The target was a MarR family transcriptional regulator from Mumia, or possibly one domain of it. Proteins of this family typically bind DNA as dimers.

Target sequence: MENSNGLTASLLVAGHHAARLLESHLSATDLSAGEAVLLTALAPGPLTMSEVMSTLHIRASTATSMVSRLERAEYVYRSSNPEDRRSRLVHLTLSGRRQLEAVGPAFRAVDSLLVSRAGVGAVAGYKRVLEALAESE

The binder was a minibinder of 86 residues, which began as: MSKKEEKKVKRVALEYYGLPLELIDKVSEEHKGEEITVYILKDEEGNVYLFYAEKGIVFFIAEVKNASKEEARKIAEELLEEIISN

Computed backbone of the complex, before any changes:
């Protein structure tokens, strides 16, 4: 409750709270919330490191560290990019794709809890905040 | 209301939630010049999943166990009204 004051401050702290809540539903895995989001983003196909950064809104050092850890766990691998030799592609392995079997239900559990407690009207209000944030210049 | 949005809802269900779902219905209402839709999807076991969509953003909002299409539509209409009135 101490960080419920101020729209920006509460939003930043809420991100950390949501990550811990998601991770509590991922306790059977070795994934952080950020890693779970990255694996989910890789489901439709490989991403460049630049796309990893933009998708997760993280710095290059954070993206590199995260991808390196996932590669050591054998959940992803990197390859050369035939379309751009300066970049590498990050791919899910079969093992990484299996992790998504735990990640999907974890997202459902957290989202159901939030909607149940806050109501769908609050979800609509939250959506308006996301739109305002995306349109800022 | 676009086919593009319907595809996105099915993709979100599959990729974020691990749910290979079939779209069975939707309810829409225009609010402040924007179309707001609650999509109604079903798994192979008959469980229903409701997704709120507006301007290309998609949120999972409800799971309803063993609901008929008529029951699911009624629930979706009620949720849509709650979304609009807040």
């Amino acid at each position: 409750m101490e960080n419920s004051n101020g729209l920006t401050a509460s939003l930043l702290v809420a991100g950390h709270h949501a990550a811990r809540l998601l991770e509590s539903h991922l306790s059977a895995t070795d994934l952080s919330a950020g890693e779970a989001v990255l694996l989910t983003a890789l489901a439709p196909g490989p991403l460049t490191m630049s796309e990893v950064m933009s998708t997760l809104h993280i710095r290059a050092s954070t993206a590199t560290s995260m991808v390196s850890r996932l590669e050591r766990a054998e959940y992803v691998y990197r390859s050369s990019n035939p379309e751009d030799r300066r970049s590498r592609l990050v791919h899910l392995t079969l093992s990484g794709r299996r992790q998504l079997e735990a990640v999907g239900p974890a997202f459902r559990a957290v989202d159901s809890l939030l909607v149940s407690r806050a109501g769908v009207g609050a979800v609509a209000g939250y959506k308006r905040v996301l739109e305002a944030l995306a349109e800022s210049e | 209301m676009s086919k593009k949005e319907e595809k996105k809802v099915k993709r979100v269900a599959l990729e974020y939630y691990g749910l290979p779902l079939e779209l069975i219905d939707k309810v829409s209402e225009e609010h402040k010049g924007e179309e707001i839709t609650v999509y109604i999807l079903k798994d192979e076991e008959g469980n229903v999943y409701l997704f709120y969509a507006e301007k290309g953003i998609v949120f999972f909002i409800a799971e309803v166990k063993n609901a008929s299409k008529e029951e699911a539509r009624k629930i979706a209409e009620e949720l849509l009204e709650e979304i609009i009135s807040n």

The site was mostly helical. It included the target's T40, A43 and P44, a stretch carrying F107, R108 and D111, and a run from V120 to E131 that mixed nonpolar and charged side chains. The structures and binding effects described here were all computed by a prediction model, and none was measured in a laboratory.

Each candidate was compared with the parent, meaning the best design up to that point. Substitutions always refer to the binder.

## Candidate 1: E15A

E15A was predicted to leave binding about unchanged. In the binder's first helix, E15 had rested against the target's P44, whereas alanine only grazed T40 and A43. The glutamate apparently contributed little, and the starting design remained the parent.

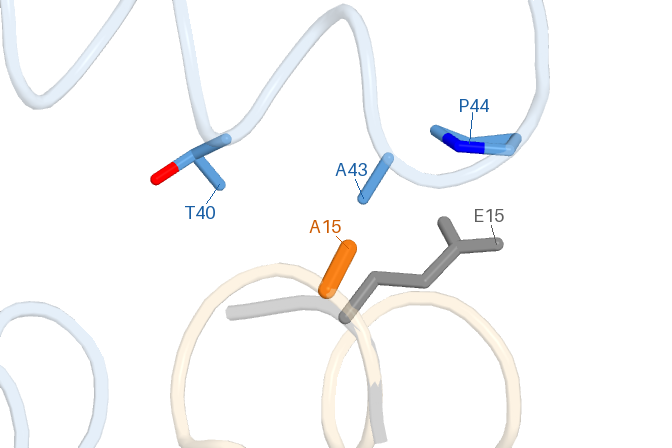
E15A near the target's T40, A43 and P44, with the old side chain in gray, the new one in orange and target residues in blue. Only one of the repeated predictions is pictured each time, with dashes for its possible hydrogen bonds; the text goes by what most predictions agree on, which may be fewer bonds.

## Candidate 2: K55R

The predicted effect of K55R was neutral. This loop lysine had only brushed the target's K127 and E131. Arginine formed a salt bridge with E131 but also brought its positive charge close to K127, so attraction and repulsion may have cancelled. The parent kept lysine.

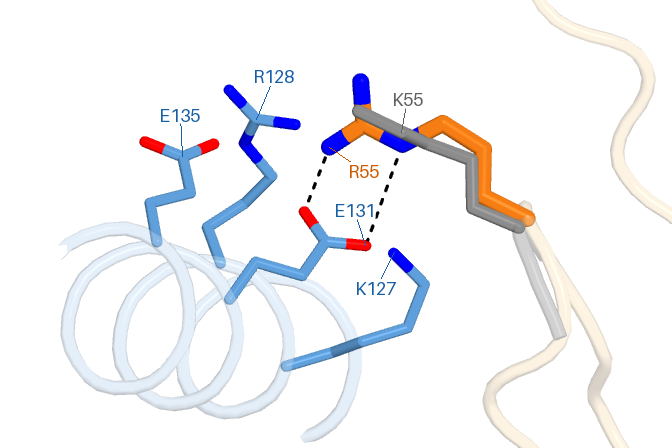
K55R with the target's K127, R128 and E131.

## Candidate 3: E15R

E15R was expected to bind about as well as the parent. Arginine lay against the target's A41 instead of P44. Elsewhere, the binder's K55 reached E131 and its F60 reached D111, while its Y16 left T40. Even a charge reversal made little difference here, and it was not kept.

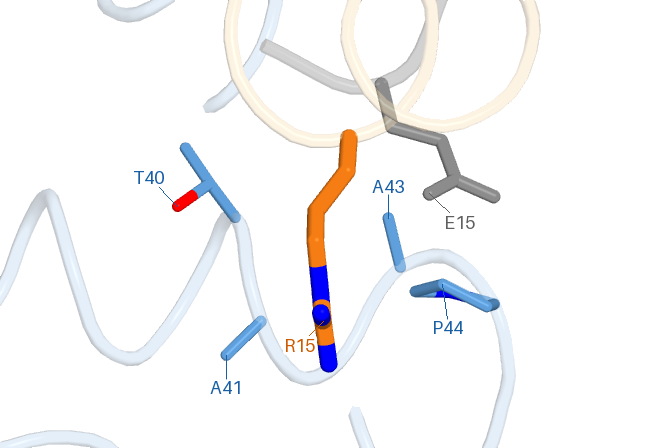
E15R beside the target's T40, A41, A43 and P44.

## Candidate 4: F59H and E82D

Together, F59H and E82D were predicted to destabilize the complex. F59, on the fourth strand, had nestled among the target's V123, Y126, K127 and L130, but histidine retained only K127. In the second helix, E82 had leaned on the target's V120, while the shorter aspartate scarcely reached V120 and G121. The binder's Y52 also lost V123. Both substitutions thinned the packing, so the blame could not be divided, and the pair was dropped.

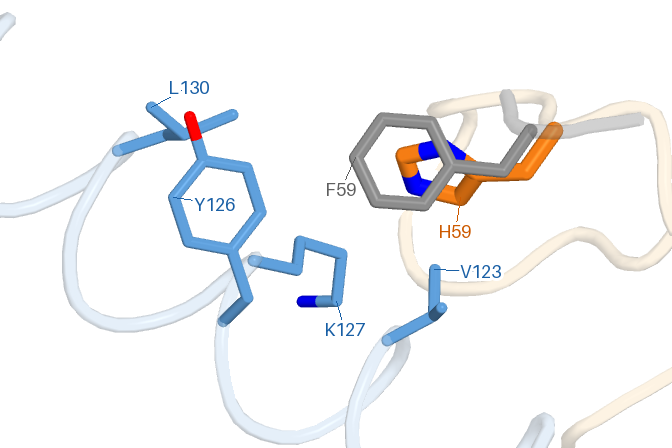
F59H among the target's V123, Y126, K127 and L130.

## Candidate 5: Y52V

With Y52V, the design was expected to be a weaker binder. The tyrosine on the third strand had covered the target's V123, A124 and K127, and valine reached K127 alone. The binder's E54 also stopped packing against K127, although K55 gained contact with E131. Valine was probably too short to cover the nonpolar surface, and tyrosine stayed.

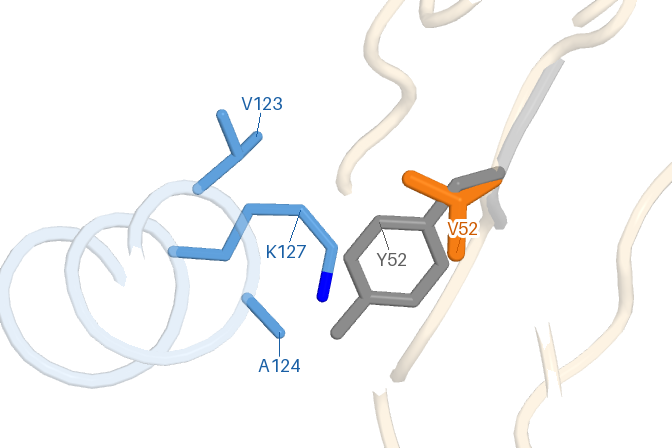
Y52V facing the target's V123, A124 and K127.

## Candidate 6: Y17A

Y17A was predicted to diminish binding. From the first helix, Y17 had packed against the target's F107, R108 and D111, with a backbone hydrogen bond to R108 and a hydrogen bond to D111. The alanine variant could not be placed reliably, so its contacts were unknown. Tyrosine offers both a broad ring and a hydroxyl, and removing them plausibly cost an anchor. Y17 was retained.

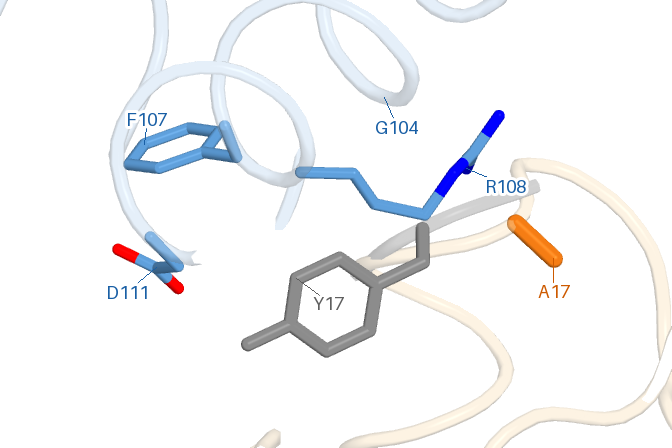
Y17A with the target's F107, R108 and D111.

## Candidate 7: Y16T

Y16T was predicted to stabilize the complex. Tyrosine at this first-helix position had touched the target's T40, whereas threonine settled against F107, which the neighboring Y17 also contacted. The smaller side chain may have let the helix fit better around that ring. This candidate became the parent.

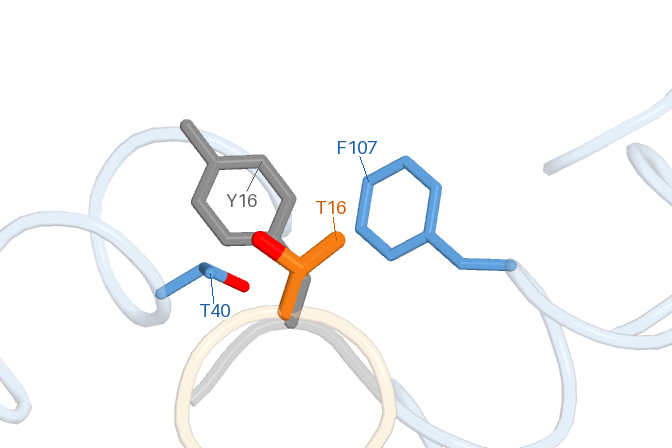
Y16T with the target's T40 and F107.

## Candidate 8: I57L and F60T

The pair I57L and F60T was predicted to bind far more weakly. Both positions lay on the fourth strand. In the parent, I57 had rested on the target's K127 and E131, and F60 had only skimmed R108, D111, S112 and V115. The variant yielded no trustworthy arrangement, so the contacts could not show which substitution did the damage. Neither was carried forward.

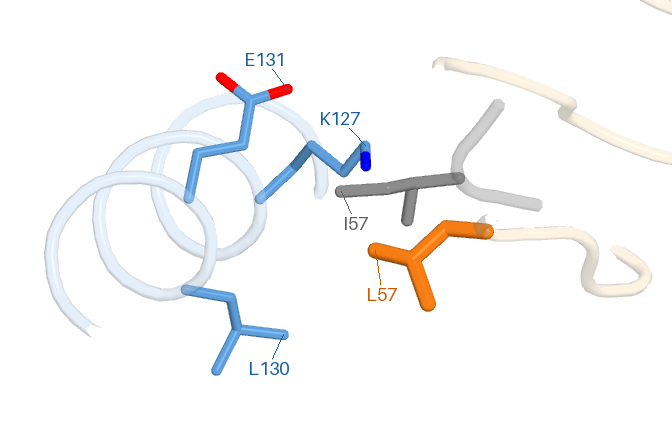
I57L near the target's K127, L130 and E131.

## Candidate 9: E15N and N86Q

For E15N with N86Q, the predicted effect was positive. Asparagine 15 kept the contact with the target's P44 and added A43. At the binder's C-terminus, glutamine still lay against the target's G121 but lacked the backbone hydrogen bond that N86 had made with R128. A closer fit at position 15 was one possible explanation, though neither substitution was tested alone. Both entered the new parent.

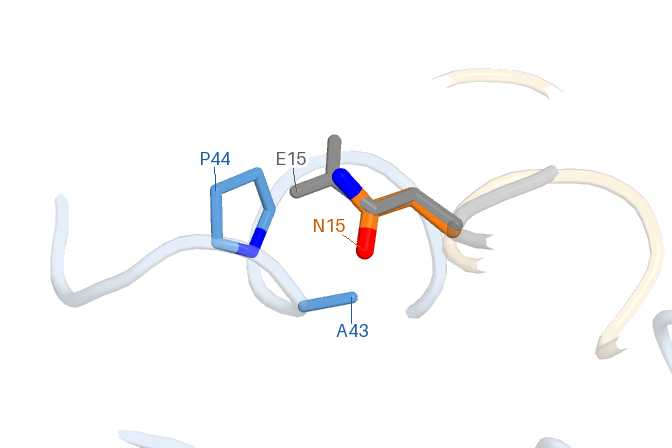
E15N beside the target's A43 and P44.

## Candidate 10: F59H

On its own, F59H was predicted to destabilize the complex. Histidine again kept K127 while losing the target's V123, Y126 and L130, and the binder's Y52 again lost V123. New contacts elsewhere, T16 with the target's T40 and a salt bridge from E54 to its R128, did not compensate. A smaller, more polar ring seemed poorly suited to this largely hydrophobic patch, so F59 stayed.

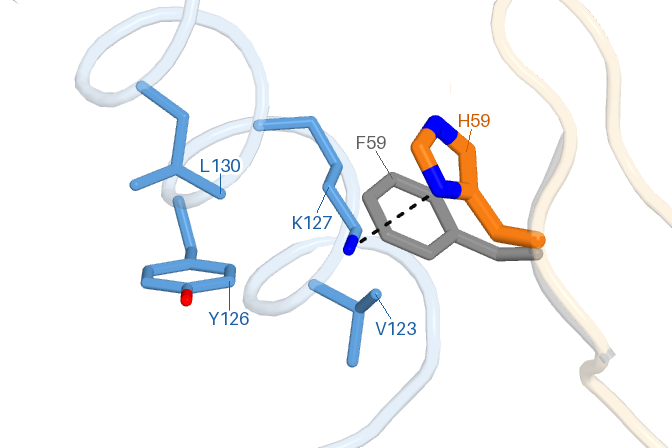
F59H against the target's V123, Y126, K127 and L130.

## Candidate 11: F60Q

F60Q was expected to give a much weaker binder and was discarded. In this parent, F60 lay against the target's R108, whereas glutamine made only glancing contact with R108 and V115. A new salt bridge from the binder's E63 to R108 did not rescue it. An aromatic face suits the flat guanidinium and aliphatic stem of arginine, but the loss was large for so modest a contact. The ring may also have supported the binder's own structure.

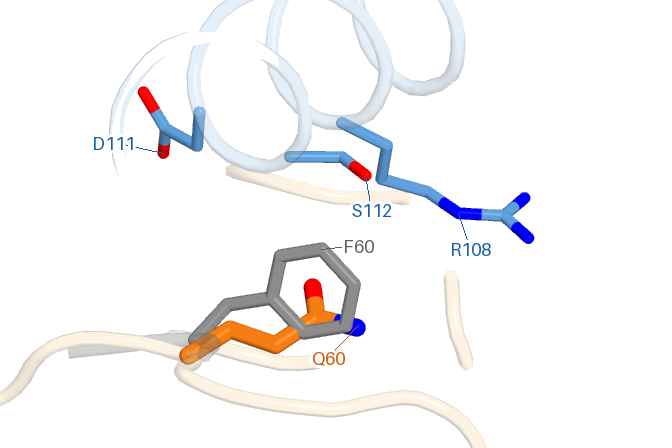
F60Q near the target's R108, D111 and S112.

## Candidate 12: F60D

F60D was predicted to diminish binding sharply. Aspartate might in principle have paired with the target's R108, where the phenylalanine had rested, but no dependable model of the complex emerged. Taken with the glutamine result, this suggested that position 60 needed a large nonpolar side chain more than a polar partner for arginine. The parent kept F60.

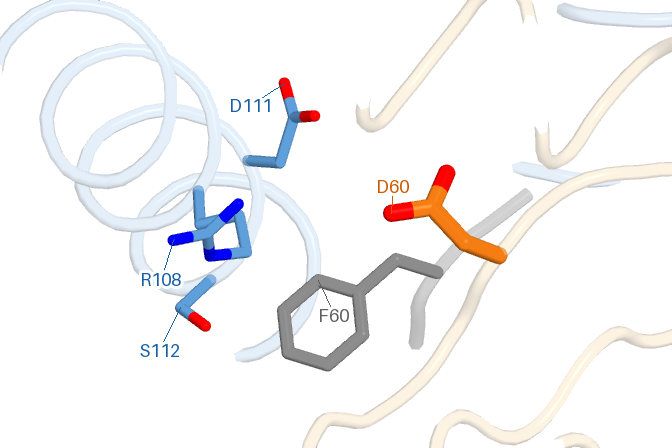
F60D with the target's R108, D111 and S112.

## Candidate 13: N15M

The predicted effect of N15M was negative. Asparagine had touched both A43 and P44 of the target, and methionine held only P44. Since alanine and arginine had earlier matched glutamate, the particular fit of asparagine seemed to matter more than any simple trend in size or charge. N15 remained.

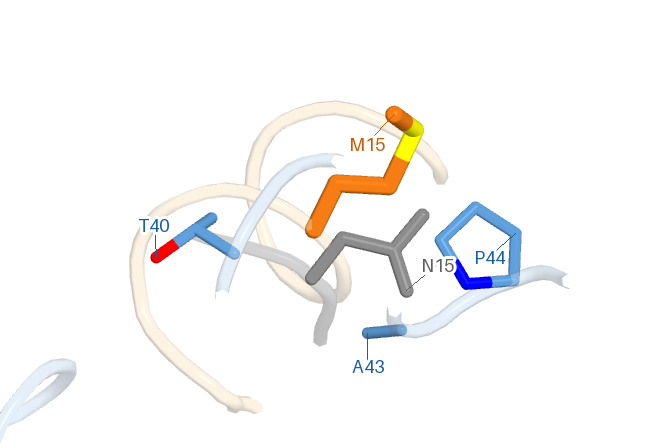
N15M beside the target's T40, A43 and P44.

## Candidate 14: E54Y

E54Y was predicted to bind more weakly than the parent. On the third strand, E54 had packed against the target's K127 and formed a salt bridge with it. Tyrosine kept the packing and replaced the bridge with a backbone hydrogen bond to K127 and a hydrogen bond to R128. Meanwhile the binder's Y52 lost V123, so the bulky ring may have disturbed nearby packing. The substitution was not kept.

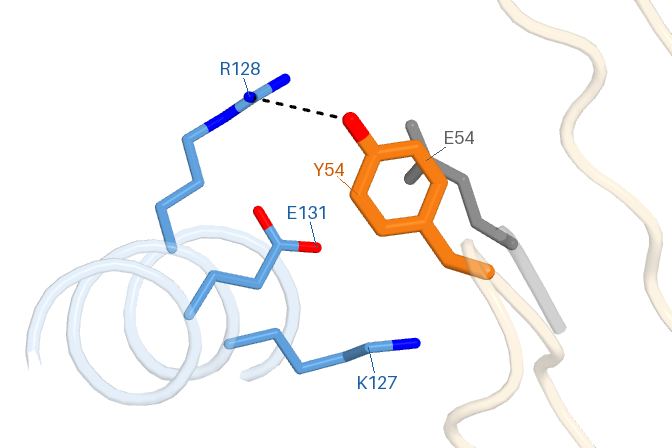
E54Y with the target's K127, R128 and E131.

## Candidate 15: E54Q

E54Q was predicted to have essentially no effect on binding, and the parent stood. Glutamine, similar in shape but uncharged, still lay against the target's K127 without the salt bridge. That ion pair was apparently worth little, as is common where water competes for charged groups.

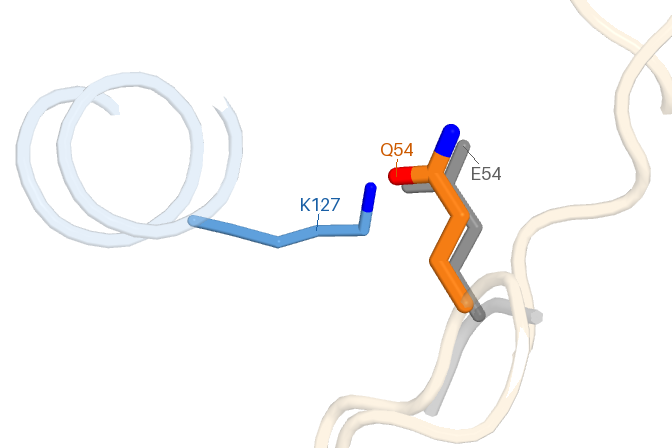
E54Q next to the target's K127.

## Candidate 16: E82D and Q86M

Combining E82D with Q86M was expected to produce a weaker binder. Aspartate again gave up firm contact with the target's V120, only brushing it and G121, while methionine sat against G121 as glutamine had. The shorter reach at position 82 was a reasonable suspect, but E82D was never tested alone. Both substitutions were dropped.

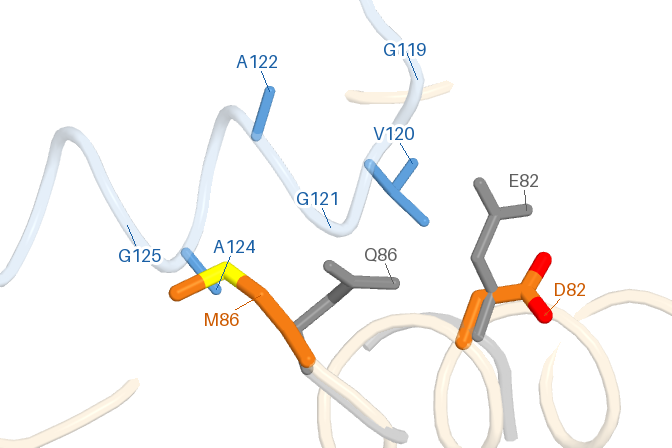
Q86M and E82D near the target's V120, G121 and A124.

## Candidate 17: L19F

L19F was predicted to destabilize the complex. Leucine and phenylalanine both packed against the target's R108 from this loop position, so the contacts did not explain the difference. Leucine was retained.

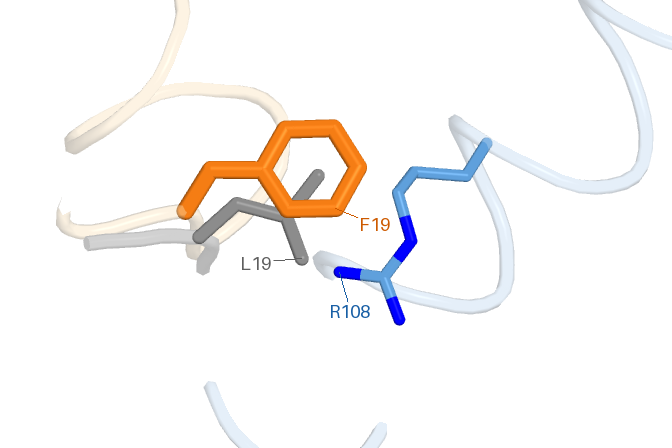
L19F beside the target's R108.

## Candidate 18: E54S

E54S was predicted to boost binding. Serine stayed in contact with the target's K127, and although the salt bridge from position 54 disappeared, E34 on the binder's second strand formed one with K127 instead. The binder's Y52 lost A124. With tyrosine unfavorable and glutamine neutral, a small side chain may have helped by leaving room for K127 to meet E34. This candidate became the parent.

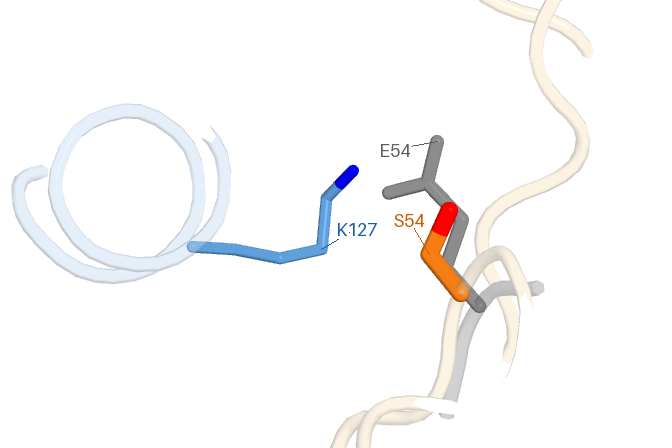
E54S next to the target's K127.

## Candidate 19: S54Q and I61Y

S54Q with I61Y was predicted to bind much more weakly. Glutamine only grazed the target's K127 and E131, and tyrosine on the fourth strand contacted R108 rather than V120, where isoleucine had sat. The binder's F59 gained A124 and its F60 gained V115 and V120, but Y52 lost V123 and K127, and the E34 salt bridge vanished. The interface appeared to have shifted broadly, though neither substitution could be blamed alone. The parent was kept.

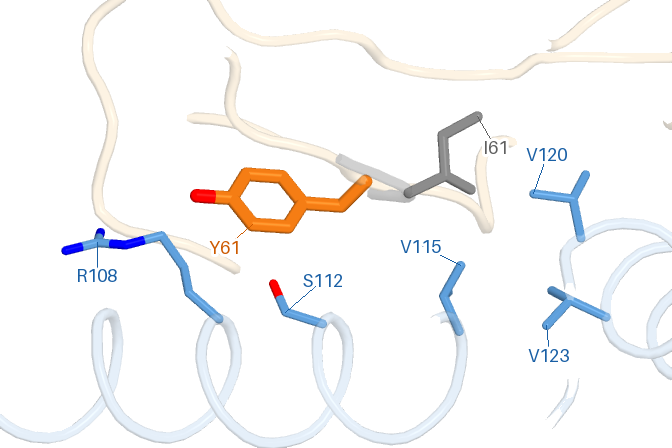
I61Y with the target's R108, V115, V120 and V123.

## The resulting design

Candidate 18 was the best overall, carrying E15N, Y16T, E54S and N86Q. It was predicted to bind far more tightly than the starting design, and its interface was modelled with confidence.

Final sequence: MSKKEEKKVKRVALNTYGLPLELIDKVSEEHKGEEITVYILKDEEGNVYLFYASKGIVFFIAEVKNASKEEARKIAEELLEEIISQ

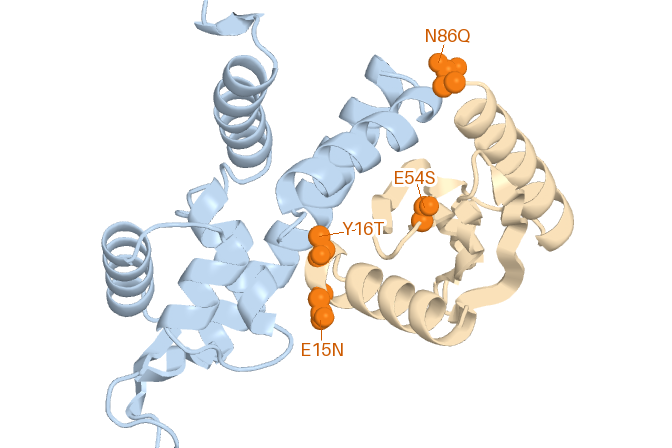
The whole final complex, with the target in pale blue, the binder in pale orange and the side chains that differ from the start as orange spheres.

## What the predictions favored

The predictions favored aromatic side chains at the binder's main contact positions: Y17 against the target's F107, R108 and D111, F60 against R108, F59 among V123, Y126, K127 and L130, and Y52 over V123 and K127. The binder's I61, L79, E82 and I83 surrounded the target's V120, and I57 lay on K127 and E131, although none of these positions was probed alone.

Around those anchors, compact side chains were preferred: threonine at 16 against the target's F107, serine at 54 beside K127, asparagine at 15 against A43 and P44, and leucine rather than phenylalanine at 19. The final model had salt bridges from the binder's E34 to K127 and from K55 to E131, but adding or removing such a pair did not reliably change predicted binding.

The changes to avoid were smaller or more polar replacements for the aromatic anchors, above all at position 60, and bulky rings at 19 or 54.